Client: My target is a DUF4160 domain-containing protein from Gemmatimonadota, possibly just one domain of it: MVKVQDEGAFRVYVYSPPREHQPPHVHVECTRGGEVLIRLSDQDSPPSLWQNHHMNAPDAREALRIVEKHQLRFLEEWRKLHG

My starting nanobody, numbered sequentially along the chain, is: EVQLQASGGGFVQPGGSLRLSCAASGSTDSVNAMGWFRQAPGKEREFVSAISIYNGDLSYYADSVKGRFTISRDNSKNTVYLQMNSLRAEDTATYYCAPAGVLGLPDEYDYWGQGTQVTVSS

Structure prediction before any mutation:
């Protein structure tokens, strides 16, 4: 996995590809606990919460805001790892 | 806490036009990426369109509305509009505005207001 952003209490990662095809996404961990998987944007939809592993609502909203702010760069990092 | 108010719905004939408005009050950070969603009776709420100020003002459209609907915001960034043209009976729904990524958030249901009804004669 590659860490692509540190922002306050949040750390954003792009994971190495699994054998299965997955939509572009990032993992966001919070120092207060929890992890969310956020699907990166494409032409038809904005970034959105894909999975939530024990992150509370305020932190999940902030994680999404961070991804929205950096989405094009994160998508570029995804493509570098996933070809 | 942000309060989002959708308005501008009404009755229109097929092929007609309406413009919906979404006004934000309170904390405004969530209106930097704002979306329109709709729900017809007996169906799940679905994404329609979104606009973001990030990365040079990106706009998103569901396939079903591309070319017919246009999302925009005013210069003050406190109001977002959905211009709906070439309306069809299938566009009949209650329309809601909410943060663009609201679907799936743990507090998703706190963002759904009353919405605004759009009825296209069928």
């Amino acid at each position: 996995m590659v860490k692509v952003q540190d922002e306050g209490a949040f750390r954003v990662y792009v994971y190495s590809p699994p054998r299965e095809h997955q939509p572009p996404h990032v993992h966001v961990e919070c120092t207060r606990g929890g992890e969310v998987l956020i699907r990166l944007s494409d032409q038809d939809s904005p970034p959105s919460l894909w999975q939530n592993h024990h992150m509370n609502a305020p932190d999940a909203r902030e994680a999404l805001r961070i991804v929205e702010k950096h989405q094009l760069r994160f998508l570029e990092e995804w493509r570098k790892l996933h070809g | 806490e942000v309060q989002l108010q959708a308005s501008g719905g009404g009755f229109v004939q097929p092929g007609g036009s309406l413009r919906l408005s979404c006004a934000a009050s309170g904390s405004t950070d969530s209106v930097n990426a704002m979306g329109w969603f709709r729900q017809a009776p007996g169906k799940e709420r679905e994404f329609v369109s979104a606009i973001s100020i990030y990365n040079g003002d990106l706009s998103y459209y569901a396939d079903s509305v591309k070319g017919r609907f246009t999302i925009s915001r005013d210069n003050s960034k406190n109001t977002v509009y959905l211009q709906m043209n070439s309306l069809r009976a299938e566009d009949t729904a209650t329309y809601y505005c909410a943060p663009a990524g609201v679907l799936g958030l743990p507090d998703e249901y706190d963002y759904w207001g009353q919405g605004t009804q759009v009825t296209v004669s069928s």

Where does it sit?

Consultant: Against the target's loop and strand from Asp44 to Leu49, and the helical surface from Ala57 to about Leu72. Every structure and binding effect here is a computed prediction, with nothing measured. Each step edits the parent, meaning the best nanobody so far.

Client: Start with L103F, P106I and D107W in CDR3. Leu103 grazes target Leu49, Pro106 rests on target Ala57 and Ala60, and Asp107 meets Ala57 and forms a salt bridge with target Arg61.

Consultant: The modelled interface deteriorates sharply, leaving no reliable pose. Losing the salt bridge while adding bulk may be responsible.

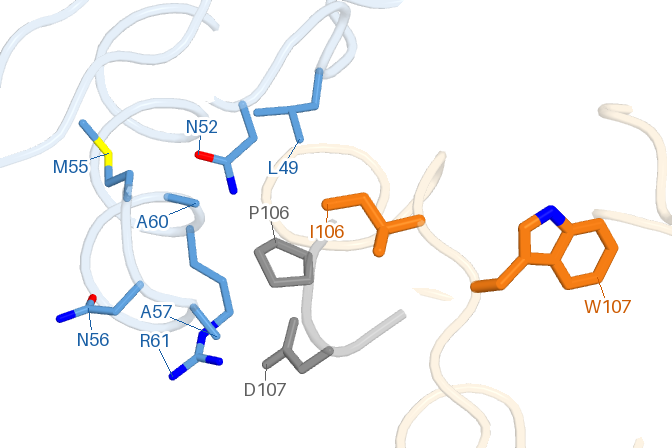
P106I and D107W overlaid on the parent's pose near target Ala57, Ala60 and Arg61, with old side chains gray, new ones orange and target residues blue. Here and below, any dashes link polar atoms that lie close in one sampled model; the text counts only contacts that most of the models share.

Client: What about L58F in CDR2, with G101F and L105R in CDR3? On the target, Leu58 touches Leu72, Gly101 skims Pro47, Leu64 and Glu68, and Leu105 lies against Ala60 and Arg61.

Consultant: These are expected to reduce affinity greatly, and no dependable pose emerges. Arg105 could repel target Arg61, and the rings may not fit.

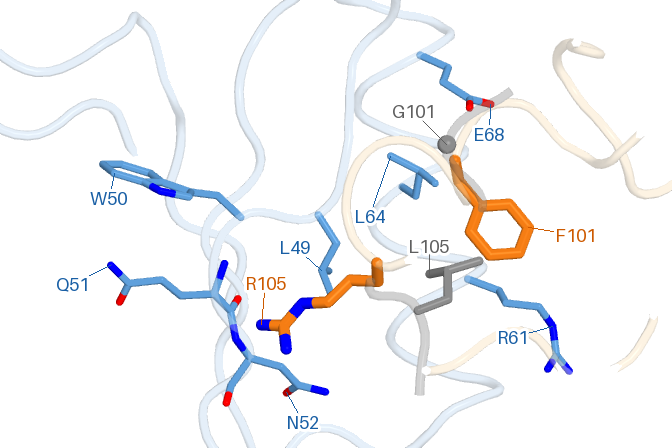
L105R and G101F overlaid on the parent's pose near target Leu49, Arg61 and Leu64.

Client: And Y54L with A100Y? Tyr54 in CDR2 leans on target Glu68 and Lys69, and Ala100 in CDR3 on target Pro46.

Consultant: The modelled interface improves, so this becomes the parent. The pose shifts: Leu54 lies against target Arg61, Leu64 and Arg65, while Tyr100 keeps the Pro46 contact. Binder Ser52 gains a hydrogen bond to target Glu68, and Asn55 one to the target's Arg65 backbone, although binder Tyr60 loses its bond to target Gln71. Leucine plausibly suits the arginines' nonpolar stems, and a ring suits proline, but neither edit can take sole credit.

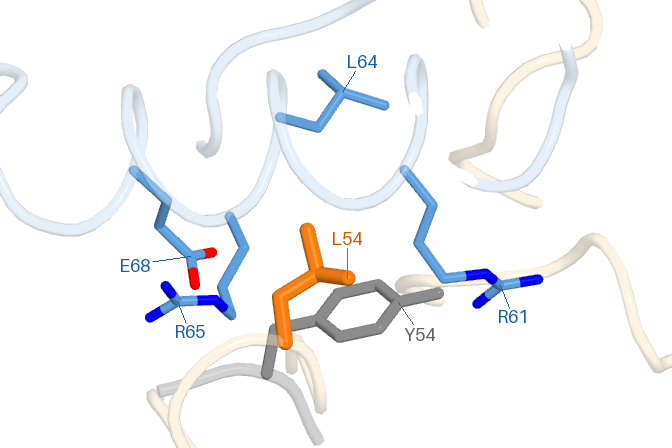
Y54L near target Arg61, Leu64, Arg65 and Glu68, with the old binder overlaid on the new pose.

Client: Next come L58M, Y100N and G104S. Leu58 now touches target Glu68, Tyr100 covers target Pro46, and Gly104 brushes target Leu49.

Consultant: The set is expected to reduce affinity. Met58 and Ser104 keep similar contacts, but Asn100 only skims the target's loop, so poorer coverage of Pro46 is a likely cause.

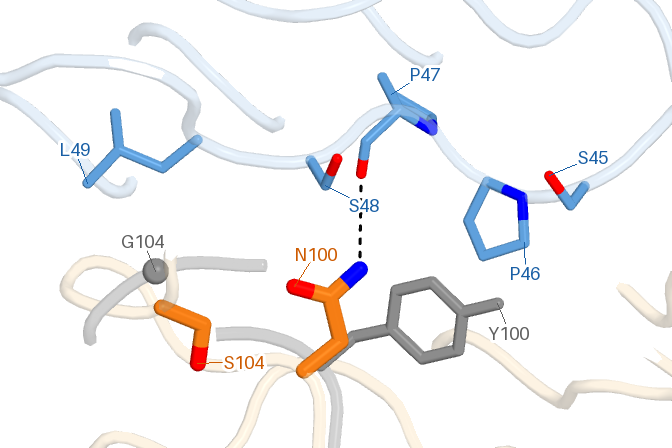
Y100N and G104S beside target Ser45 through Leu49.

Client: How about L54R, N55G and Y100S? Leu54 meets target Arg61, Leu64 and Arg65, Asn55 hydrogen-bonds to target Arg65 and Glu68, and Tyr100 meets target Pro46.

Consultant: A large deterioration of the modelled interface follows, with no trustworthy pose. Arg54 would face positive charges, glycine cannot make asparagine's side-chain bonds, and serine lacks the ring. All could contribute.

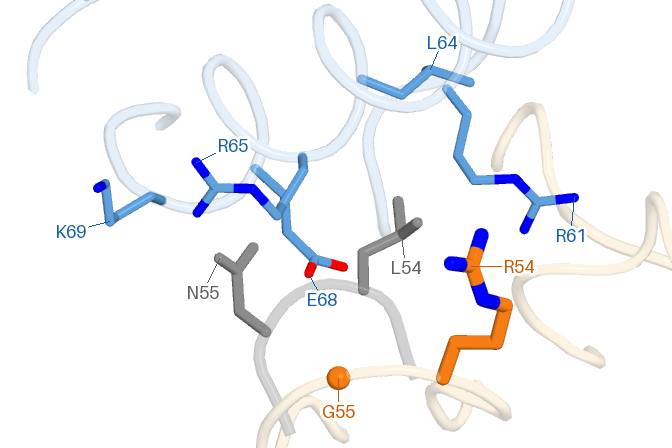
L54R and N55G overlaid on the parent's pose near target Arg61, Arg65 and Glu68.

Client: Consider S52L and L54F in CDR2. Ser52 hydrogen-bonds to target Glu68, and Leu54 rests on the target helix at Arg61, Leu64 and Arg65.

Consultant: The pair is expected to reduce affinity severely, and the pose becomes uncertain. Leucine cannot replace serine's bond to the carboxylate, and both larger side chains may crowd the helix.

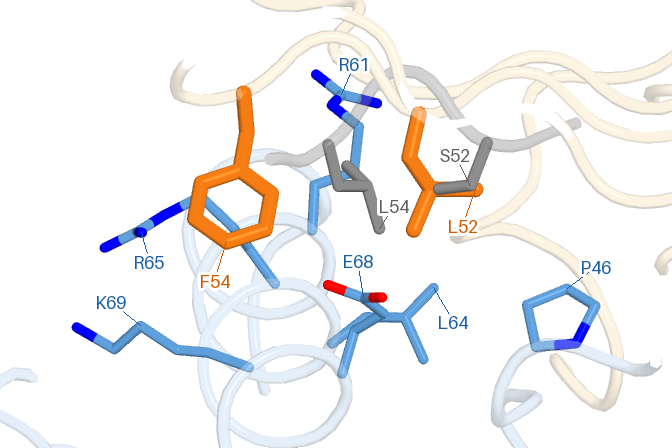
L54F and S52L near target Leu64, Arg65 and Glu68.

Client: What of N32D and Y100S? Asn32 in CDR1 touches and hydrogen-bonds to target Arg61, while Tyr100 sits on target Pro46.

Consultant: The modelled interface deteriorates. Asp32 does form a salt bridge with Arg61, but binder Asp29 loses its backbone bond to that arginine, and Ser100 scarcely reaches Pro46. The new charge pair apparently cannot cover those losses.

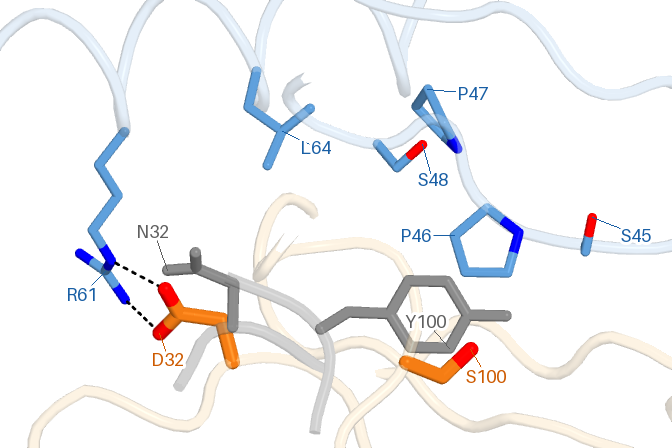
N32D and Y100S near target Pro46 and Arg61.

Client: Suppose N32G and L105I instead. Asn32 bonds to target Arg61, and Leu105 now contacts target Ser48.

Consultant: The modelled interface holds about level, and the parent stays. Gly32 hardly meets Arg61 and Ile105 has no lasting contact, but binder Gly101 gains a backbone hydrogen bond with target Leu49. Either that compensates, or the old contacts matter little.

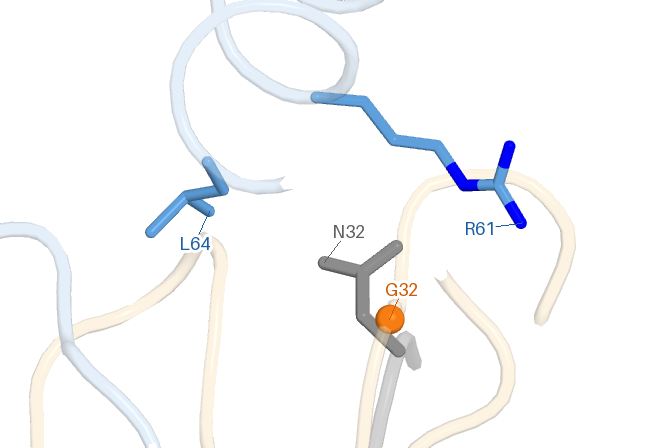
N32G near target Arg61 and Leu64.

Client: Then A50S and V102L? Ala50 in CDR2 touches target Pro46, and Val102 in CDR3 touches target Arg61.

Consultant: Together they are expected to reduce affinity. Ser50 only grazes target Ser45 and Pro46, and Leu102 only grazes target Leu49, Ala60 and Leu64. Despite some gains elsewhere, small nonpolar side chains seem to fit these spots better.

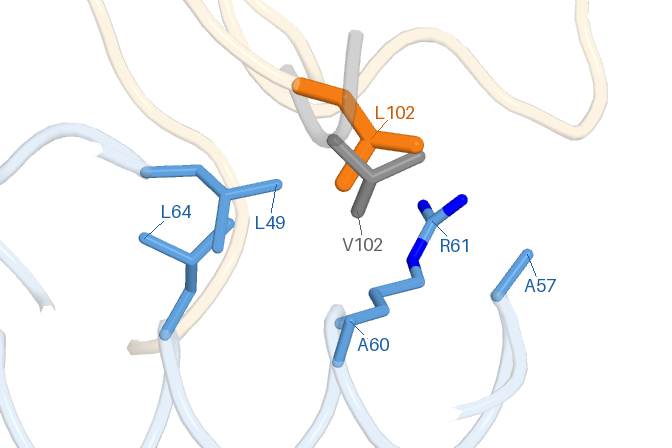
V102L near target Leu49, Ala60, Arg61 and Leu64.

Client: And G104Q with P106I? These CDR3 residues lightly brush target Leu49 and Ser48, respectively.

Consultant: Predicted affinity is essentially unchanged, so the parent stands. Neither replacement keeps a steady contact, suggesting that this stretch contributes little in the current pose.

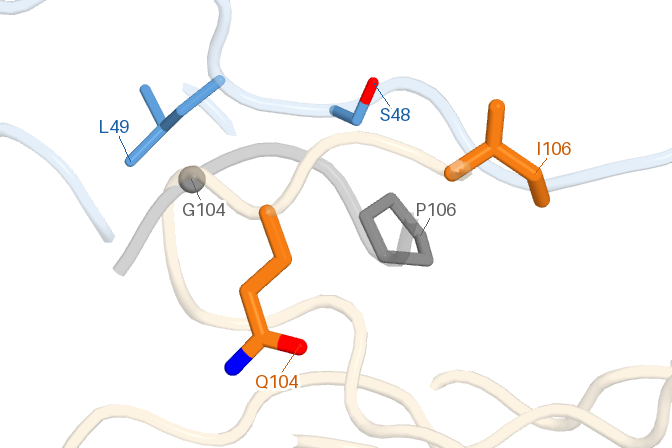
G104Q and P106I near target Ser48 and Leu49.

Client: Take V31D and Y100R. Val31 in CDR1 just reaches target Arg61, and Tyr100 lies on target Pro46.

Consultant: Here the modelled interface deteriorates drastically, with no credible pose. Aspartate near arginine sounds attractive, but charges are costly to strip of water, and Arg100 may be a poor partner for proline. Either edit could be responsible.

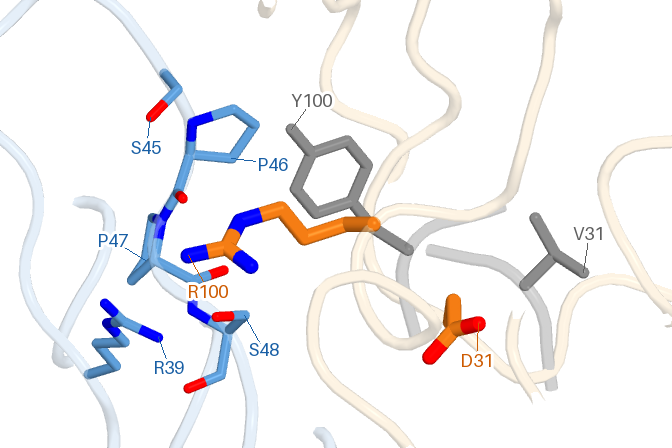
Y100R and V31D overlaid on the parent's pose, with target Arg39 and Ser45 through Ser48.

Client: What happens with D29W, N55W and Y100N? Asp29's backbone bonds to target Arg61, Asn55 bonds to target Arg65 and Glu68, and Tyr100 contacts target Pro46.

Consultant: They are expected to reduce affinity heavily, and no pose is convincing. Asn100 allows a pose in an earlier step, so suspicion falls on the tryptophans, especially where one replaces Asn55's compact bonding group.

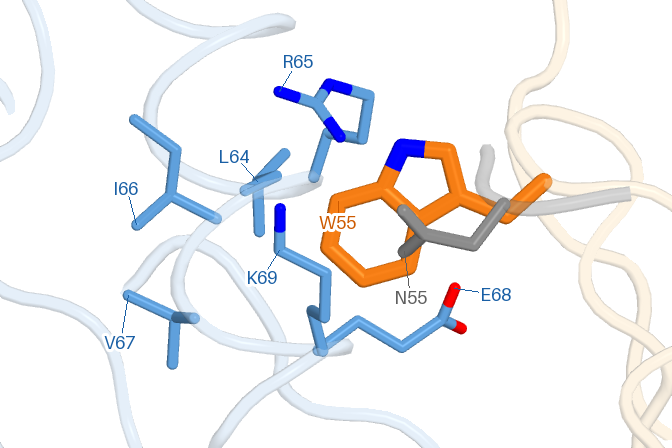
N55W overlaid on the parent's pose beside target Leu64 through Lys69.

Client: How do D29S and L54I fare? Asp29 reaches target Arg61 through its backbone, and Leu54 spans target Arg61, Leu64 and Arg65.

Consultant: The modelled interface deteriorates. Ser29 preserves the backbone bond, but Ile54 retains only Arg65. Isoleucine branches closer to the backbone than leucine, which probably fits this surface less well.

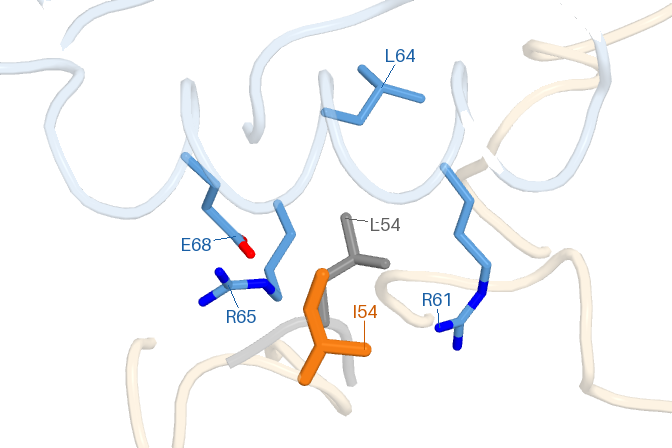
L54I near target Arg61, Leu64, Arg65 and Glu68.

Client: Now V31T and N55G. Val31 skims target Arg61, and Asn55 hydrogen-bonds to target Arg65 and Glu68.

Consultant: This step is expected to reduce affinity steeply, leaving the pose unresolved. Every replacement of Asn55 so far coincides with that result, suggesting its bonds anchor CDR2, though other edits always accompany it.

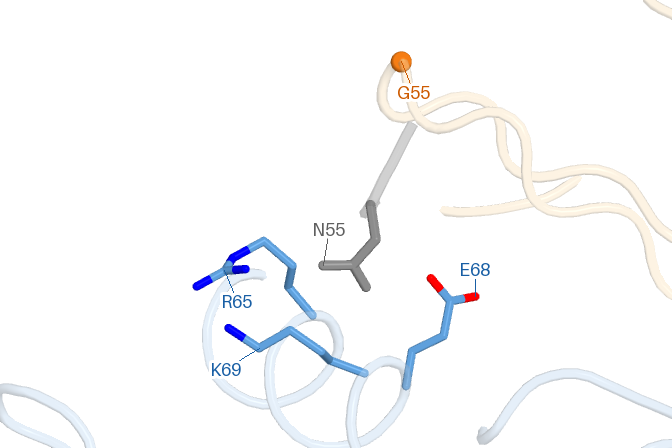
N55G overlaid on the parent's pose near target Arg65, Glu68 and Lys69.

Client: And V31T with Y100F? Again Val31 grazes target Arg61, and Tyr100 covers target Pro46.

Consultant: The modelled interface deteriorates. A pose survives with Thr31, pointing to Gly55 in the previous step. Thr31 gains a backbone bond to Arg61 and Phe100 still covers Pro46, but binder Leu54 and Asn55 lose packing on the target helix. Tyrosine's hydroxyl may matter, though the contacts don't show how.

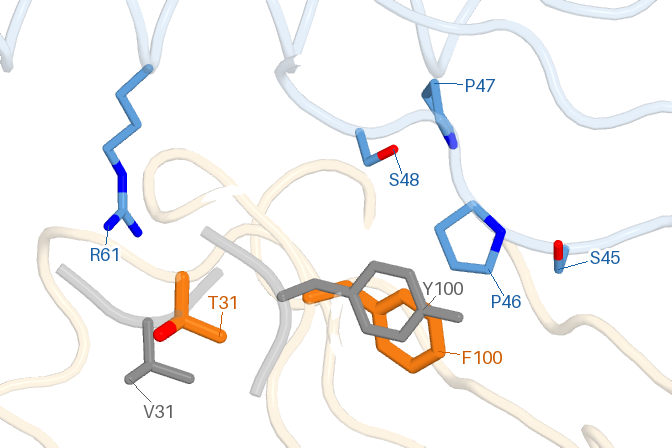
Y100F and V31T near target Pro46 and Arg61.

Client: What about L54D, L58I and V102W? On the target, Leu54 contacts Arg61, Leu64 and Arg65, Leu58 contacts Glu68, and Val102 contacts Arg61.

Consultant: The modelled interface deteriorates badly, and no reliable placement remains. Aspartate gives up nonpolar packing despite the nearby positive charges, and tryptophan may be too large for valine's space.

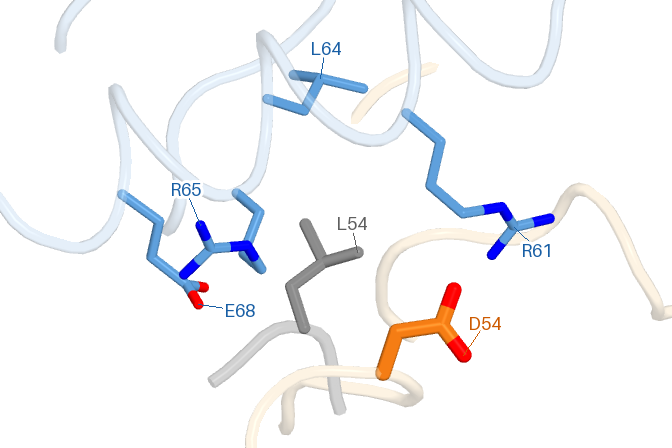
L54D overlaid on the parent's pose near target Arg61, Leu64 and Arg65.

Client: Consider N32Y and L105V. Asn32 hydrogen-bonds to target Arg61, and Leu105 touches target Ser48.

Consultant: This pair is expected to enhance affinity, and both edits carry forward. Tyr32 hydrogen-bonds to the backbone of target Pro47 and rests on target Leu64, while Val105 makes no steady contact. Tyrosine's reach, linking the target's loop and helix, is the likelier explanation, although the edits come together.

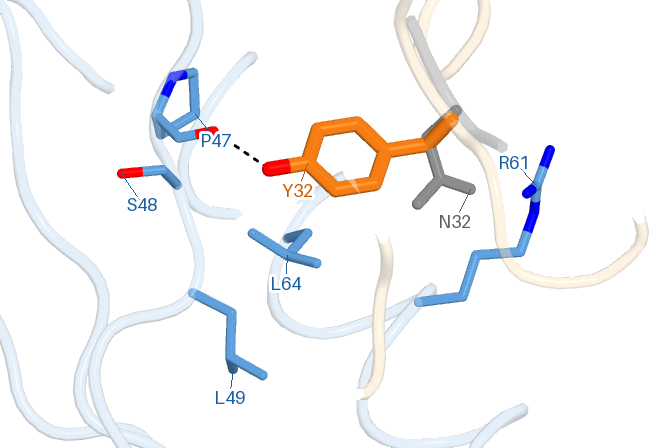
N32Y near target Pro47, Arg61 and Leu64.

Client: Then V31S, I53L and G101T? Val31 and Ile53 barely reach target Arg61, and Gly101 brushes target Leu49.

Consultant: The modelled interface improves, giving a new parent with all three edits. Ser31's backbone bonds to Arg61, while Leu53 and Thr101 have no persistent target contact. Binder Asp29 regains a backbone bond to Arg61, Ala33 meets target Pro46, and binder Tyr61's backbone bonds to target Asp44, though Leu54 and Asn55 shed some contacts. The benefit may come indirectly from loop positioning, since Thr31 makes the same bond as Ser31 in a variant that fares worse.

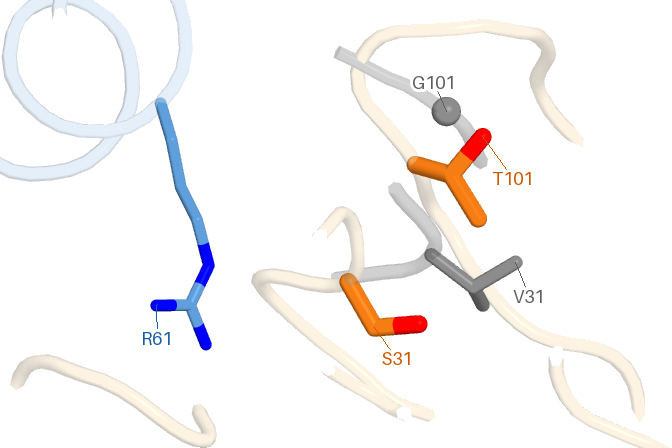
V31S and G101T, shown with target Arg61.

Client: And S30V, S52R and L54H? Ser30 skims target Arg61, Ser52 bonds to target Glu68, and Leu54 lies against target Arg61 and Arg65.

Consultant: A major deterioration of the modelled interface results, with no dependable pose. Arginine could pair with glutamate but may be too long for serine's place, and histidine is more polar and rigid than leucine.

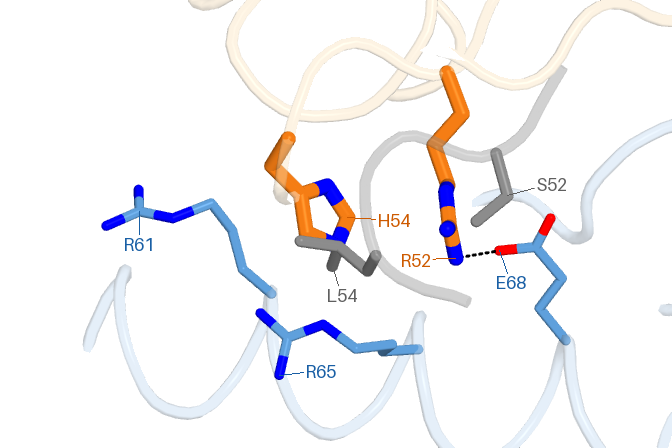
S52R and L54H near target Arg61, Arg65 and Glu68.

Client: Which design is best overall?

Consultant: The one carrying V31S, N32Y, I53L, Y54L, A100Y, G101T and L105V. Its modelled interface is confident and greatly improved over the start: EVQLQASGGGFVQPGGSLRLSCAASGSTDSSYAMGWFRQAPGKEREFVSAISLLNGDLSYYADSVKGRFTISRDNSKNTVYLQMNSLRAEDTATYYCAPYTVLGVPDEYDYWGQGTQVTVSS

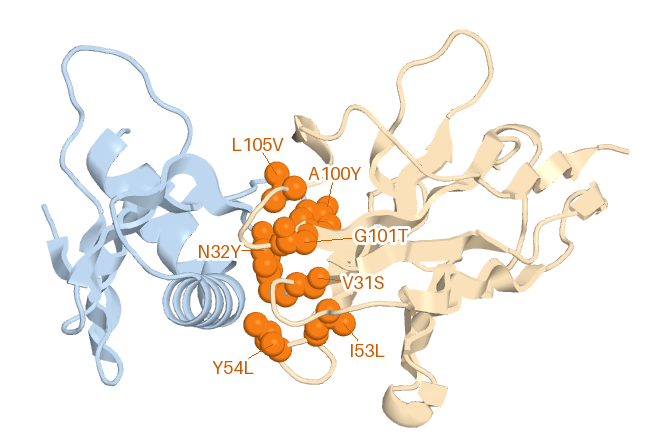
The whole final complex, with the target pale blue, the binder pale orange and side chains that differ from the start as orange spheres.

Client: So what does this target want from a binder?

Consultant: The predictions favor nonpolar cover for target Pro46, supplied by binder Tyr100, Ala50, Ala33 and framework Phe47 and Tyr60. Binder Tyr32 links target Pro47 to Leu64, and framework Lys66 pairs with target Asp44.

Along the target helix, they favor leucine at binder position 54 against Arg61 and Arg65, and compact valine at 102 against Ala57, Ala60, Arg61 and Leu64. Small polar side chains, binder Ser52 and Asn55, supply hydrogen bonds to target Glu68, while the CDR1 backbone holds target Arg61. Binder positions 104 to 106 look more tolerant in this pose.

They disfavor bulk at binder positions 52, 55 and 102, glycine at 55, charges or rings at 54, and replacing Tyr100. Charge matching alone brings no predicted gain here. Because the edits always come in groups, each preference remains an inference.